The target was ribosomal RNA large subunit methyltransferase H from Opitutae.

Target sequence: MRVNLLVVGKLKEPSWRERAEEYAKRLRPYVTLDITELRDADATREGERILKALEKGHGQVFALAEEGKCRPSAALAQTLGELRDGGQDATFIIGGAYGLSDAVKARADALLSLSPMTFTHEMARVVLLEQIYRAFTILAGTGYHH

Starting minibinder: GAEEMFVEAFRRMQESPKLKNKLDIEFDFVLAYLEFRDNGGKLSPDTIKKLEDILEFIKKGNFSEAEKILREVIAEVQ

Here is the predicted structure of the unmutated complex.
Amino acid sequence: MRVNLLVVGKLKEPSWRERAEEYAKRLRPYVTLDITELRDADATREGERILKALEKGHGQVFALAEEGKCRPSAALAQTLGELRDGGQDATFIIGGAYGLSDAVKARADALLSLSPMTFTHEMARVVLLEQIYRAFTILAGTGYHH
Amino acid sequence: GAEEMFVEAFRRMQESPKLKNKLDIEFDFVLAYLEFRDNGGKLSPDTIKKLEDILEFIKKGNFSEAEKILREVIAEVQ
Repeated sequence: MRVNLLVVGKLKEPSWRERAEEYAKRLRPYVTLDITELRDADATREGERILKALEKGHGQVFALAEEGKCRPSAALAQTLGELRDGGQDATFIIGGAYGLSDAVKARADALLSLSPMTFTHEMARVVLLEQIYRAFTILAGTGYHH
Repeated sequence: GAEEMFVEAFRRMQESPKLKNKLDIEFDFVLAYLEFRDNGGKLSPDTIKKLEDILEFIKKGNFSEAEKILREVIAEVQ
């Protein structure tokens, strides 16, 4: 299974970069993980870059948005397990500081919320990586998830 | 459960070295919330706002105010 992250901007904080790299490393046994960092701009220009990036293989597209479904870790695990077992890939989209354009949200197959709390785009990226890792640990039964 | 993880995140705020630990405390606090959610926990919109205020005070390094609000949240979920 391939998991793609399309993310706007860079992680400026070294500690956030280190945590993102740690979870990306932990995901290697479970998936082929590709992270594409897109140049930040206004939401419209960022949306155009995201839509262009989606012209390649993308599988099921999840856009992170505050109005998206906030799902327990077990529900995310079930979704990813069904895609994996069906031979499908997944793409997760995280916008920049201005969020995602309406065009990107309309293109997505689903809107996903990580929490009712508002996160910065940097924190959202690290949390998303942890949640994807947690989902695969649930599927594998490793005991990381309590 | 999750209440214990909130208390543990609070204790780590008091004991941790300055720079590295602020980001670790923020992340650990978010993970504690996600565990609470995964165990069926529900919070009112007002309590969610308090969690956001805690995160903002942690980010600013104002652990005294973060602690004060965290005590209110713990009382509400127990």

All structures and binding effects described here were predicted, and none was measured.

The first mutant made the binder edits R37->Q and L55->H. R37, on helix 2, had hydrogen-bonded to the target's R71, S73, L114 and Q131 and rested on P72, while L55, on helix 3, had grazed target M117. The edits were predicted to make the binder bind worse than the starting design, which remained the reference. Q37 only brushed the target's C70, S115 and P116, and H55 met M123. Neither edit could be blamed alone.

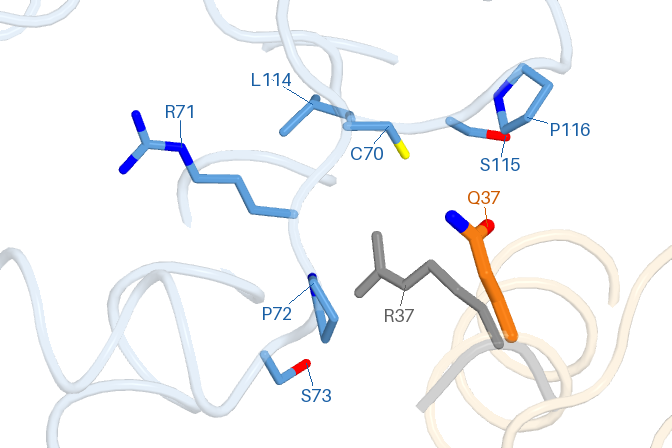
R37->Q near target R71, P72, S73 and L114, with the old side chain gray, the new one orange and target residues blue. In every panel, a dashed line is a polar contact in that particular model; only those that persist from model to model count as bonds in the text.

R37->D came with D38->H, which replaced an aspartate that hydrogen-bonded to target S73 and touched H145. Were the binder to take on both, the expected result would be weaker binding. H38 bonded to the target's S73 and L114, but D37 made little contact, and binder Y33, L34 and I48 each lost a partner. Aspartate was probably too short to stand in for arginine.

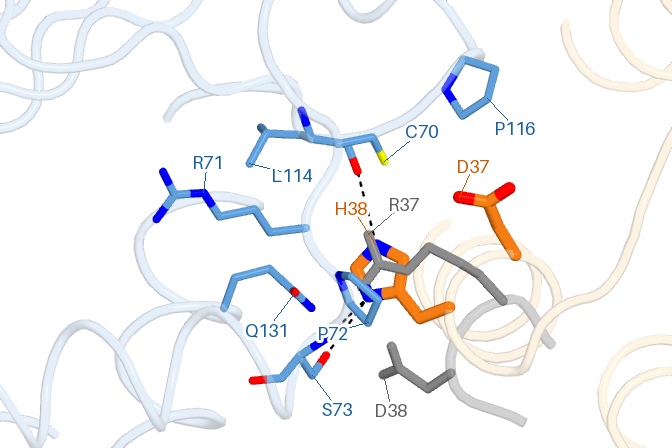
D38->H and R37->D beside target P72, S73, L114 and Q131.

V30->W and R37->H changed a helix 2 valine lying against target F119, along with the same arginine. The modelled interaction lost a great deal of strength against the reference. The binder could not be placed reliably, so crowding by the tryptophan was only a possible explanation.

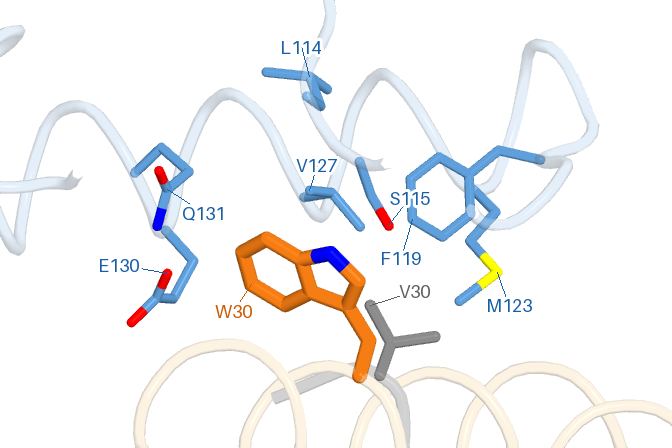
V30->W among target F119, M123 and V127.

L23->E, at a helix 2 leucine touching the target's E13, S15 and W16, was paired with R37->Q. Introducing them increased predicted affinity, and this mutant became the reference. E23 still lay against target S15 and W16 but sat near the like charge of E13, while Q37 made only glancing contacts. These contacts did not explain the gain, though the arginine's hydrogen bonds were evidently dispensable here.

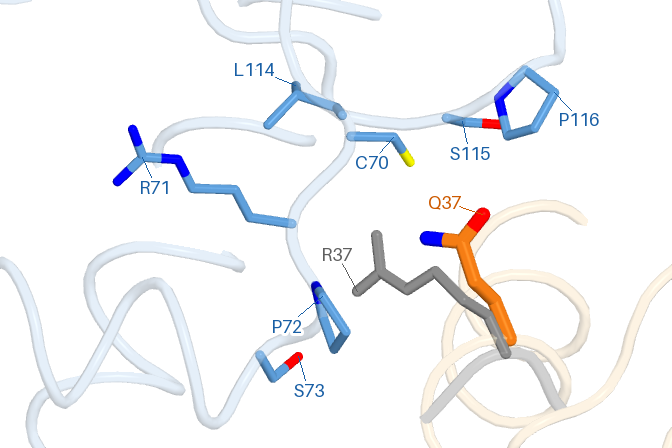
R37->Q beside target C70, L114, S115 and P116.

V30->F and Q37->W enlarged the valine, then against target F119 and M123, and the loosely engaged glutamine. Together they made computed binding far worse. F30 additionally reached the target's S115 and V127, and W37 lay on C70, P72 and P116, but binder E26 lost target M123 and binder I48 lost M117. The added bulk may have displaced neighbouring parts of the interface.

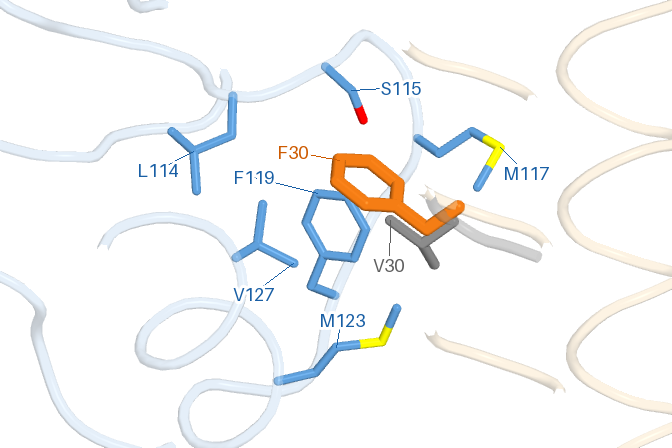
V30->F among target S115, F119, M123 and V127.

E26->Q neutralised a helix 2 glutamate that had leaned on the target's W16 and M123. The predicted result was an improvement in binding, and the edit was carried forward. Q26 retained only the M123 contact. A neutral amide probably cost less than a carboxylate to shield from water beside this nonpolar surface.

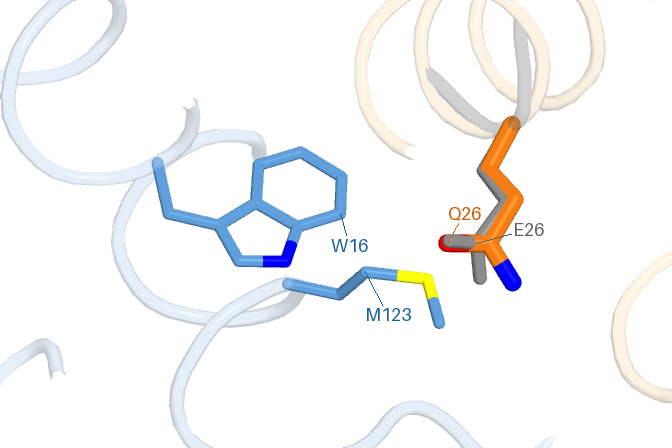
E26->Q beside target W16 and M123.

The next mutant combined E35->D, E52->K and E76->D. E35, on helix 2, had formed a salt bridge with target R134; E52, on helix 3, had touched target M117 and hydrogen-bonded to the backbone and side chain of T118; E76, on helix 4, had no stable contact. The modelled interaction was weaker than the reference's. D35 kept the bridge and D76 stayed uninvolved, while K52 held M117 but lost the bonds to T118, a plausible cause.

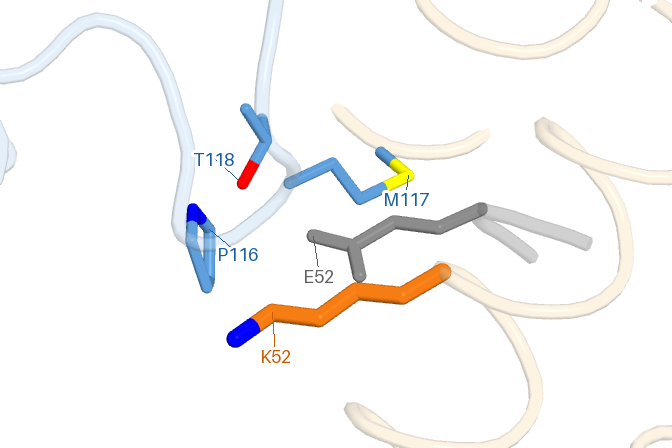
E52->K beside target P116, M117 and T118.

L31->E, L51->K and L55->I replaced a helix 2 leucine resting on target E130 and two helix 3 leucines resting on M117. Introducing them sharply decreased predicted affinity. E31 hydrogen-bonded to target Y23 but faced the negative charge of E130, and neither K51 nor I55 held a contact. Charge repulsion and lost nonpolar packing could both have contributed.

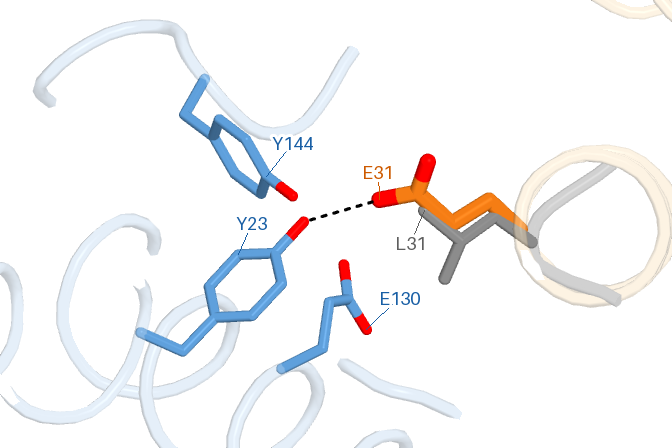
L31->E near target Y23, E130 and Y144.

D24->A and F27->V trimmed two helix 2 residues. D24 had paired with target R19, and F27 had nestled among the target's W16, R19, Y23, V126, V127 and E130. The edits made the binder bind worse in the prediction. A24 could not form the salt bridge, and V27 reached only W16 and V126. Valine seemed too small for this site, although its effect was not separated from that of the lost bridge.

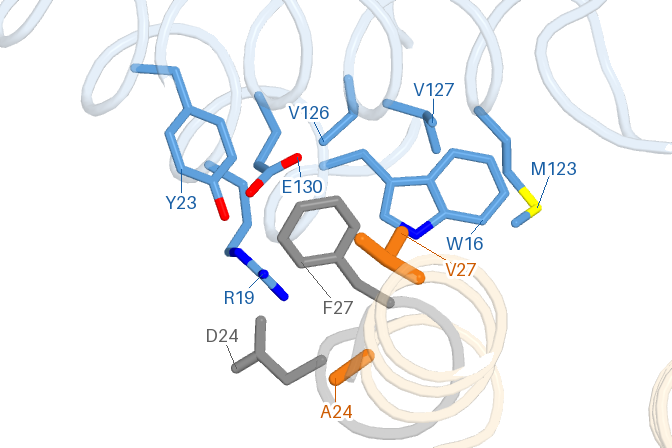
F27->V and D24->A against target W16, R19, Y23 and V126.

E52->K was then made alone, at the glutamate bonded to target T118. With this edit, the binder would be expected to bind more weakly. K52 touched the target's P116 and M117 and bonded to the P116 backbone, but the T118 bonds were gone and binder I48 left M117. In this pose, glutamate apparently suited the target loop better.

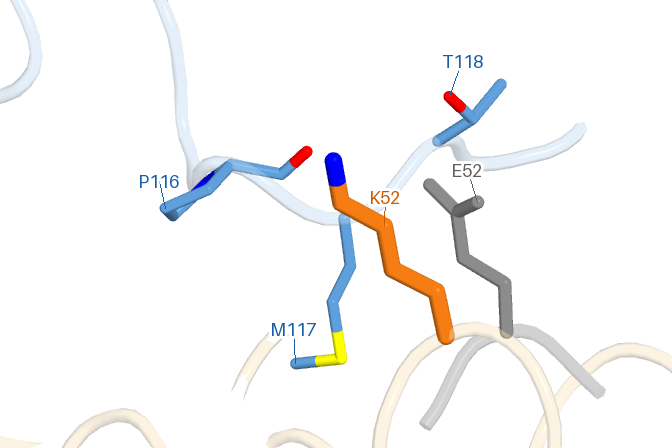
E52->K against target P116, M117 and T118.

L34->F, at a helix 2 leucine touching target Q131, was combined with E35->D and E52->K, at the partners of target R134 and T118. The modelled interaction gained strength, and this mutant became the reference. F34 contacted the target's S115, V127, Q131 and R134, D35 kept its bridge, and K52 had no lasting contact. The binder shifted, bringing its helix 1 residues V7 onto target P116 and F10 onto M117 and F119, while its contacts with S15 through N21 and E23 lapsed. Since the other two edits had appeared in a weaker mutant, the aromatic ring was the likeliest source of the gain, though it was not tried alone.

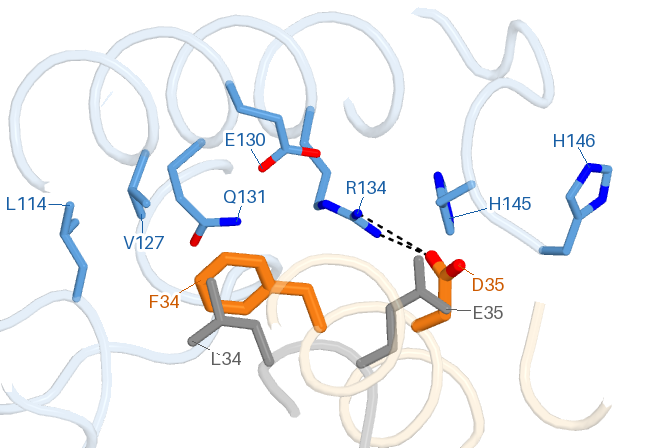
L34->F and E35->D near target V127, Q131 and R134.

I54->T and L55->H on helix 3, with I69->L on helix 4, changed residues that had no stable target contact in this reference. They made about no difference to predicted binding and were not kept. H55 settled on the target's M117 and F119 as binder F10 left them, so one set of contacts may have substituted for another.

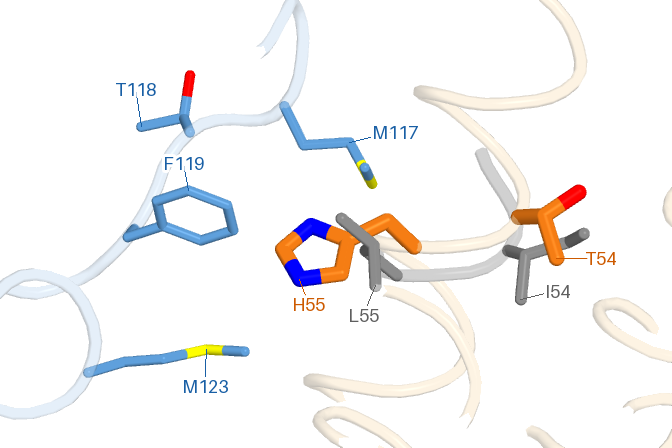
L55->H and I54->T near target M117 and F119, with the old binder laid onto the new pose.

L55->H followed on its own, at the same unengaged leucine. Were the binder to adopt it, little change in binding would be expected, and the reference stood. H55 made no persistent contact either, suggesting a peripheral position in this pose.

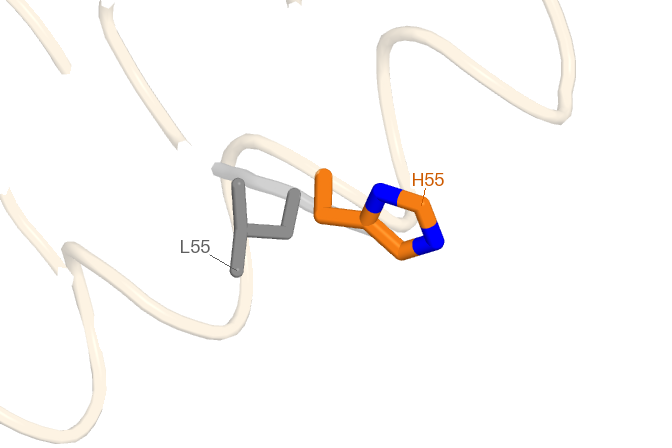
L55->H, with no target residue near enough to draw.

Q14->I replaced a helix 1 glutamine that had grazed target T120. The computed interaction lost strength against the reference. I14 found no steady partner, and binder V7 and F10 lost their contacts with target P116, M117 and F119. The same losses had been tolerated in the mutant containing I54->T, so they did not fully explain the decline.

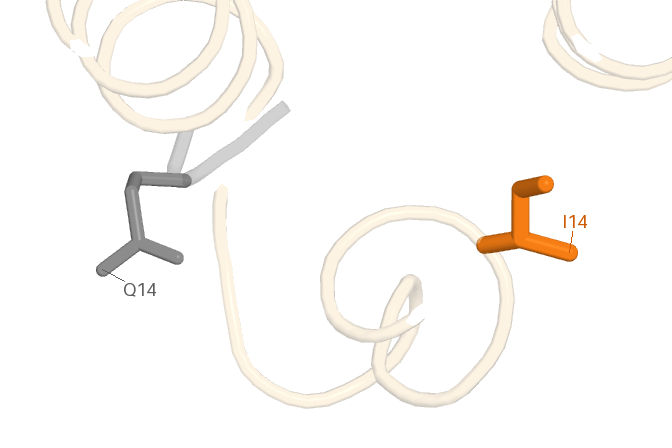
Q14->I, with the old binder laid onto the new pose and no target residue near enough to draw.

V30->A shrank the valine that lay against the target's M117, F119 and M123. Introducing it left predicted affinity about unchanged, and valine was retained. A30 still touched F119, and binder Q26 picked up M123, perhaps compensating for the smaller side chain.

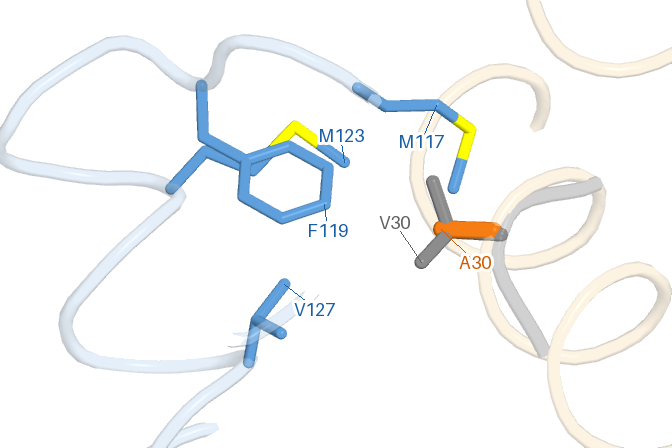
V30->A among target M117, F119, M123 and V127.

F6->L, Q37->W and D38->T came together. F6, on helix 1, had skimmed target M117, Q37 had rested on target P72, and D38 had bridged to target R134 and touched H145. The edits made predicted binding far worse, and no dependable pose emerged. Bulk at position 37 and removal of the acid at 38 were possible causes, but no contacts were available to check this.

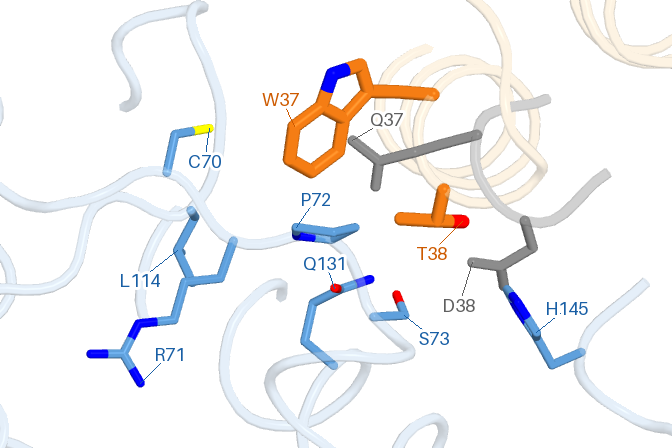
D38->T and Q37->W near target P72, S73 and H145.

D24->E, Q37->F and D38->Q altered the binder's partners for target R19, P72 and R134, respectively. The expected result was a large loss of binding. Again the binder's placement was too uncertain to interpret. Like the preceding mutant, this one put an aromatic residue at 37 beside an uncharged 38, which suggested an unfavourable combination.

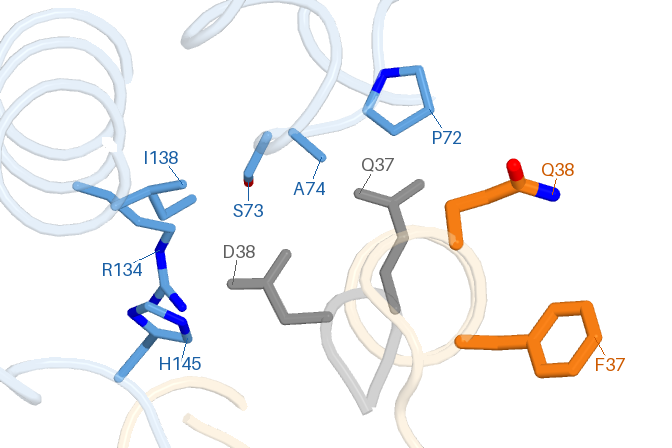
D38->Q and Q37->F near target P72, R134 and H145, with the mutant laid onto the earlier design's pose.

L55->H was paired with E65->K on helix 4, where neither original residue held a target contact. The modelled interaction kept roughly the strength of the reference, which stayed in place. Neither new residue engaged the target, probably explaining why even a charge reversal mattered little, though binder D38 slipped off target H145.

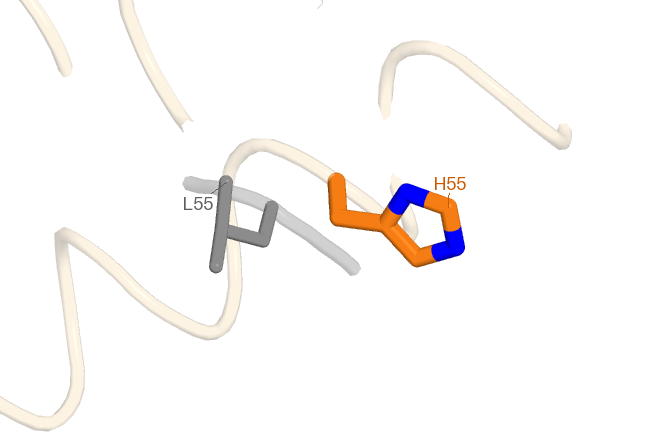
L55->H, with no target residue within drawing distance.

E3->K, E23->N and Q37->W changed a helix 1 glutamate that had brushed target P116, the glutamate beside target E13 and W16, and the glutamine on target P72. Introducing them decreased predicted affinity. N23 hydrogen-bonded to the target's E13 and S15 and kept W16, but K3 and W37 had no stable contact. Any benefit from relieving repulsion at 23 may have been outweighed by the other edits.

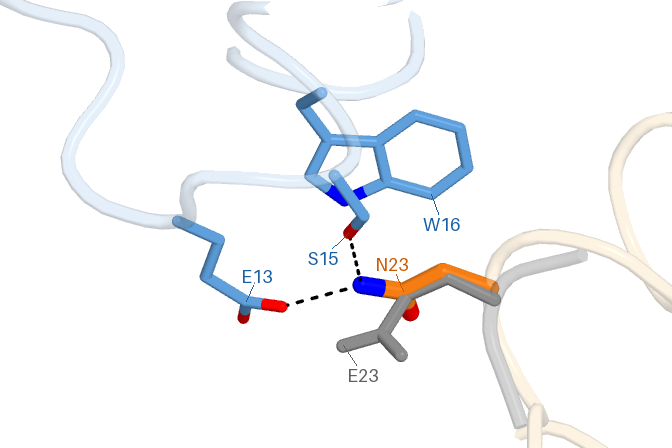
E23->N beside target E13, S15 and W16.

The best design was the reference established by L34->F, E35->D and E52->K, which also carried L23->E, R37->Q and E26->Q. It was predicted to bind far better than the start, with a confidently modelled interface.

Final sequence: GAEEMFVEAFRRMQESPKLKNKEDIQFDFVLAYFDFQDNGGKLSPDTIKKLKDILEFIKKGNFSEAEKILREVIAEVQ

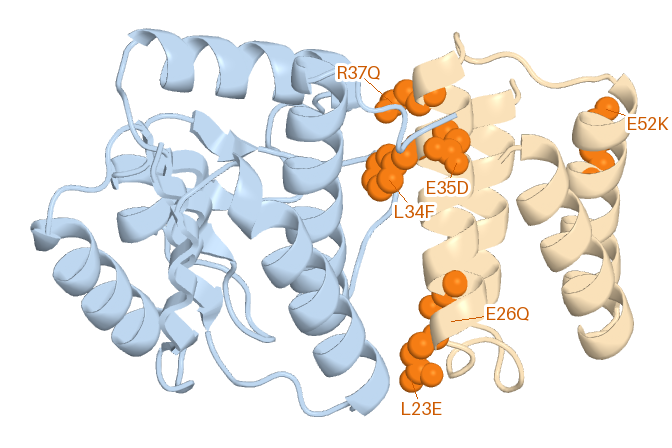
The whole final complex, with the target pale blue, the binder pale orange and side chains that differ from the start as orange spheres.

The predictions favoured an interface carried by binder helix 2, with aromatic residues at 27, against the target's W16, Y23 and V126, and at 34, against V127, Q131 and R134. Acidic binder residues flanked these rings, with D24 and D28 paired to target R19, and D35 and D38 to target R134. The binder's V7, F10, V30 and Y33 covered the target's nonpolar loop residues P116, M117 and F119. Neutral glutamine was preferred to glutamate at binder position 26, and either valine or alanine served at 30. Glutamate was preferred to lysine at 52 while it bonded to target T118, but the shifted pose accommodated lysine.

The predictions also favoured keeping the binder's Q14 and disfavoured every mutant with an aromatic residue at 30 or 37. An acid at 31 facing target E130, small residues at 24 and 27, and loss of the acid at 38 likewise looked best avoided. Apart from Q14, these warnings came from combined edits, so each position's share remained uncertain.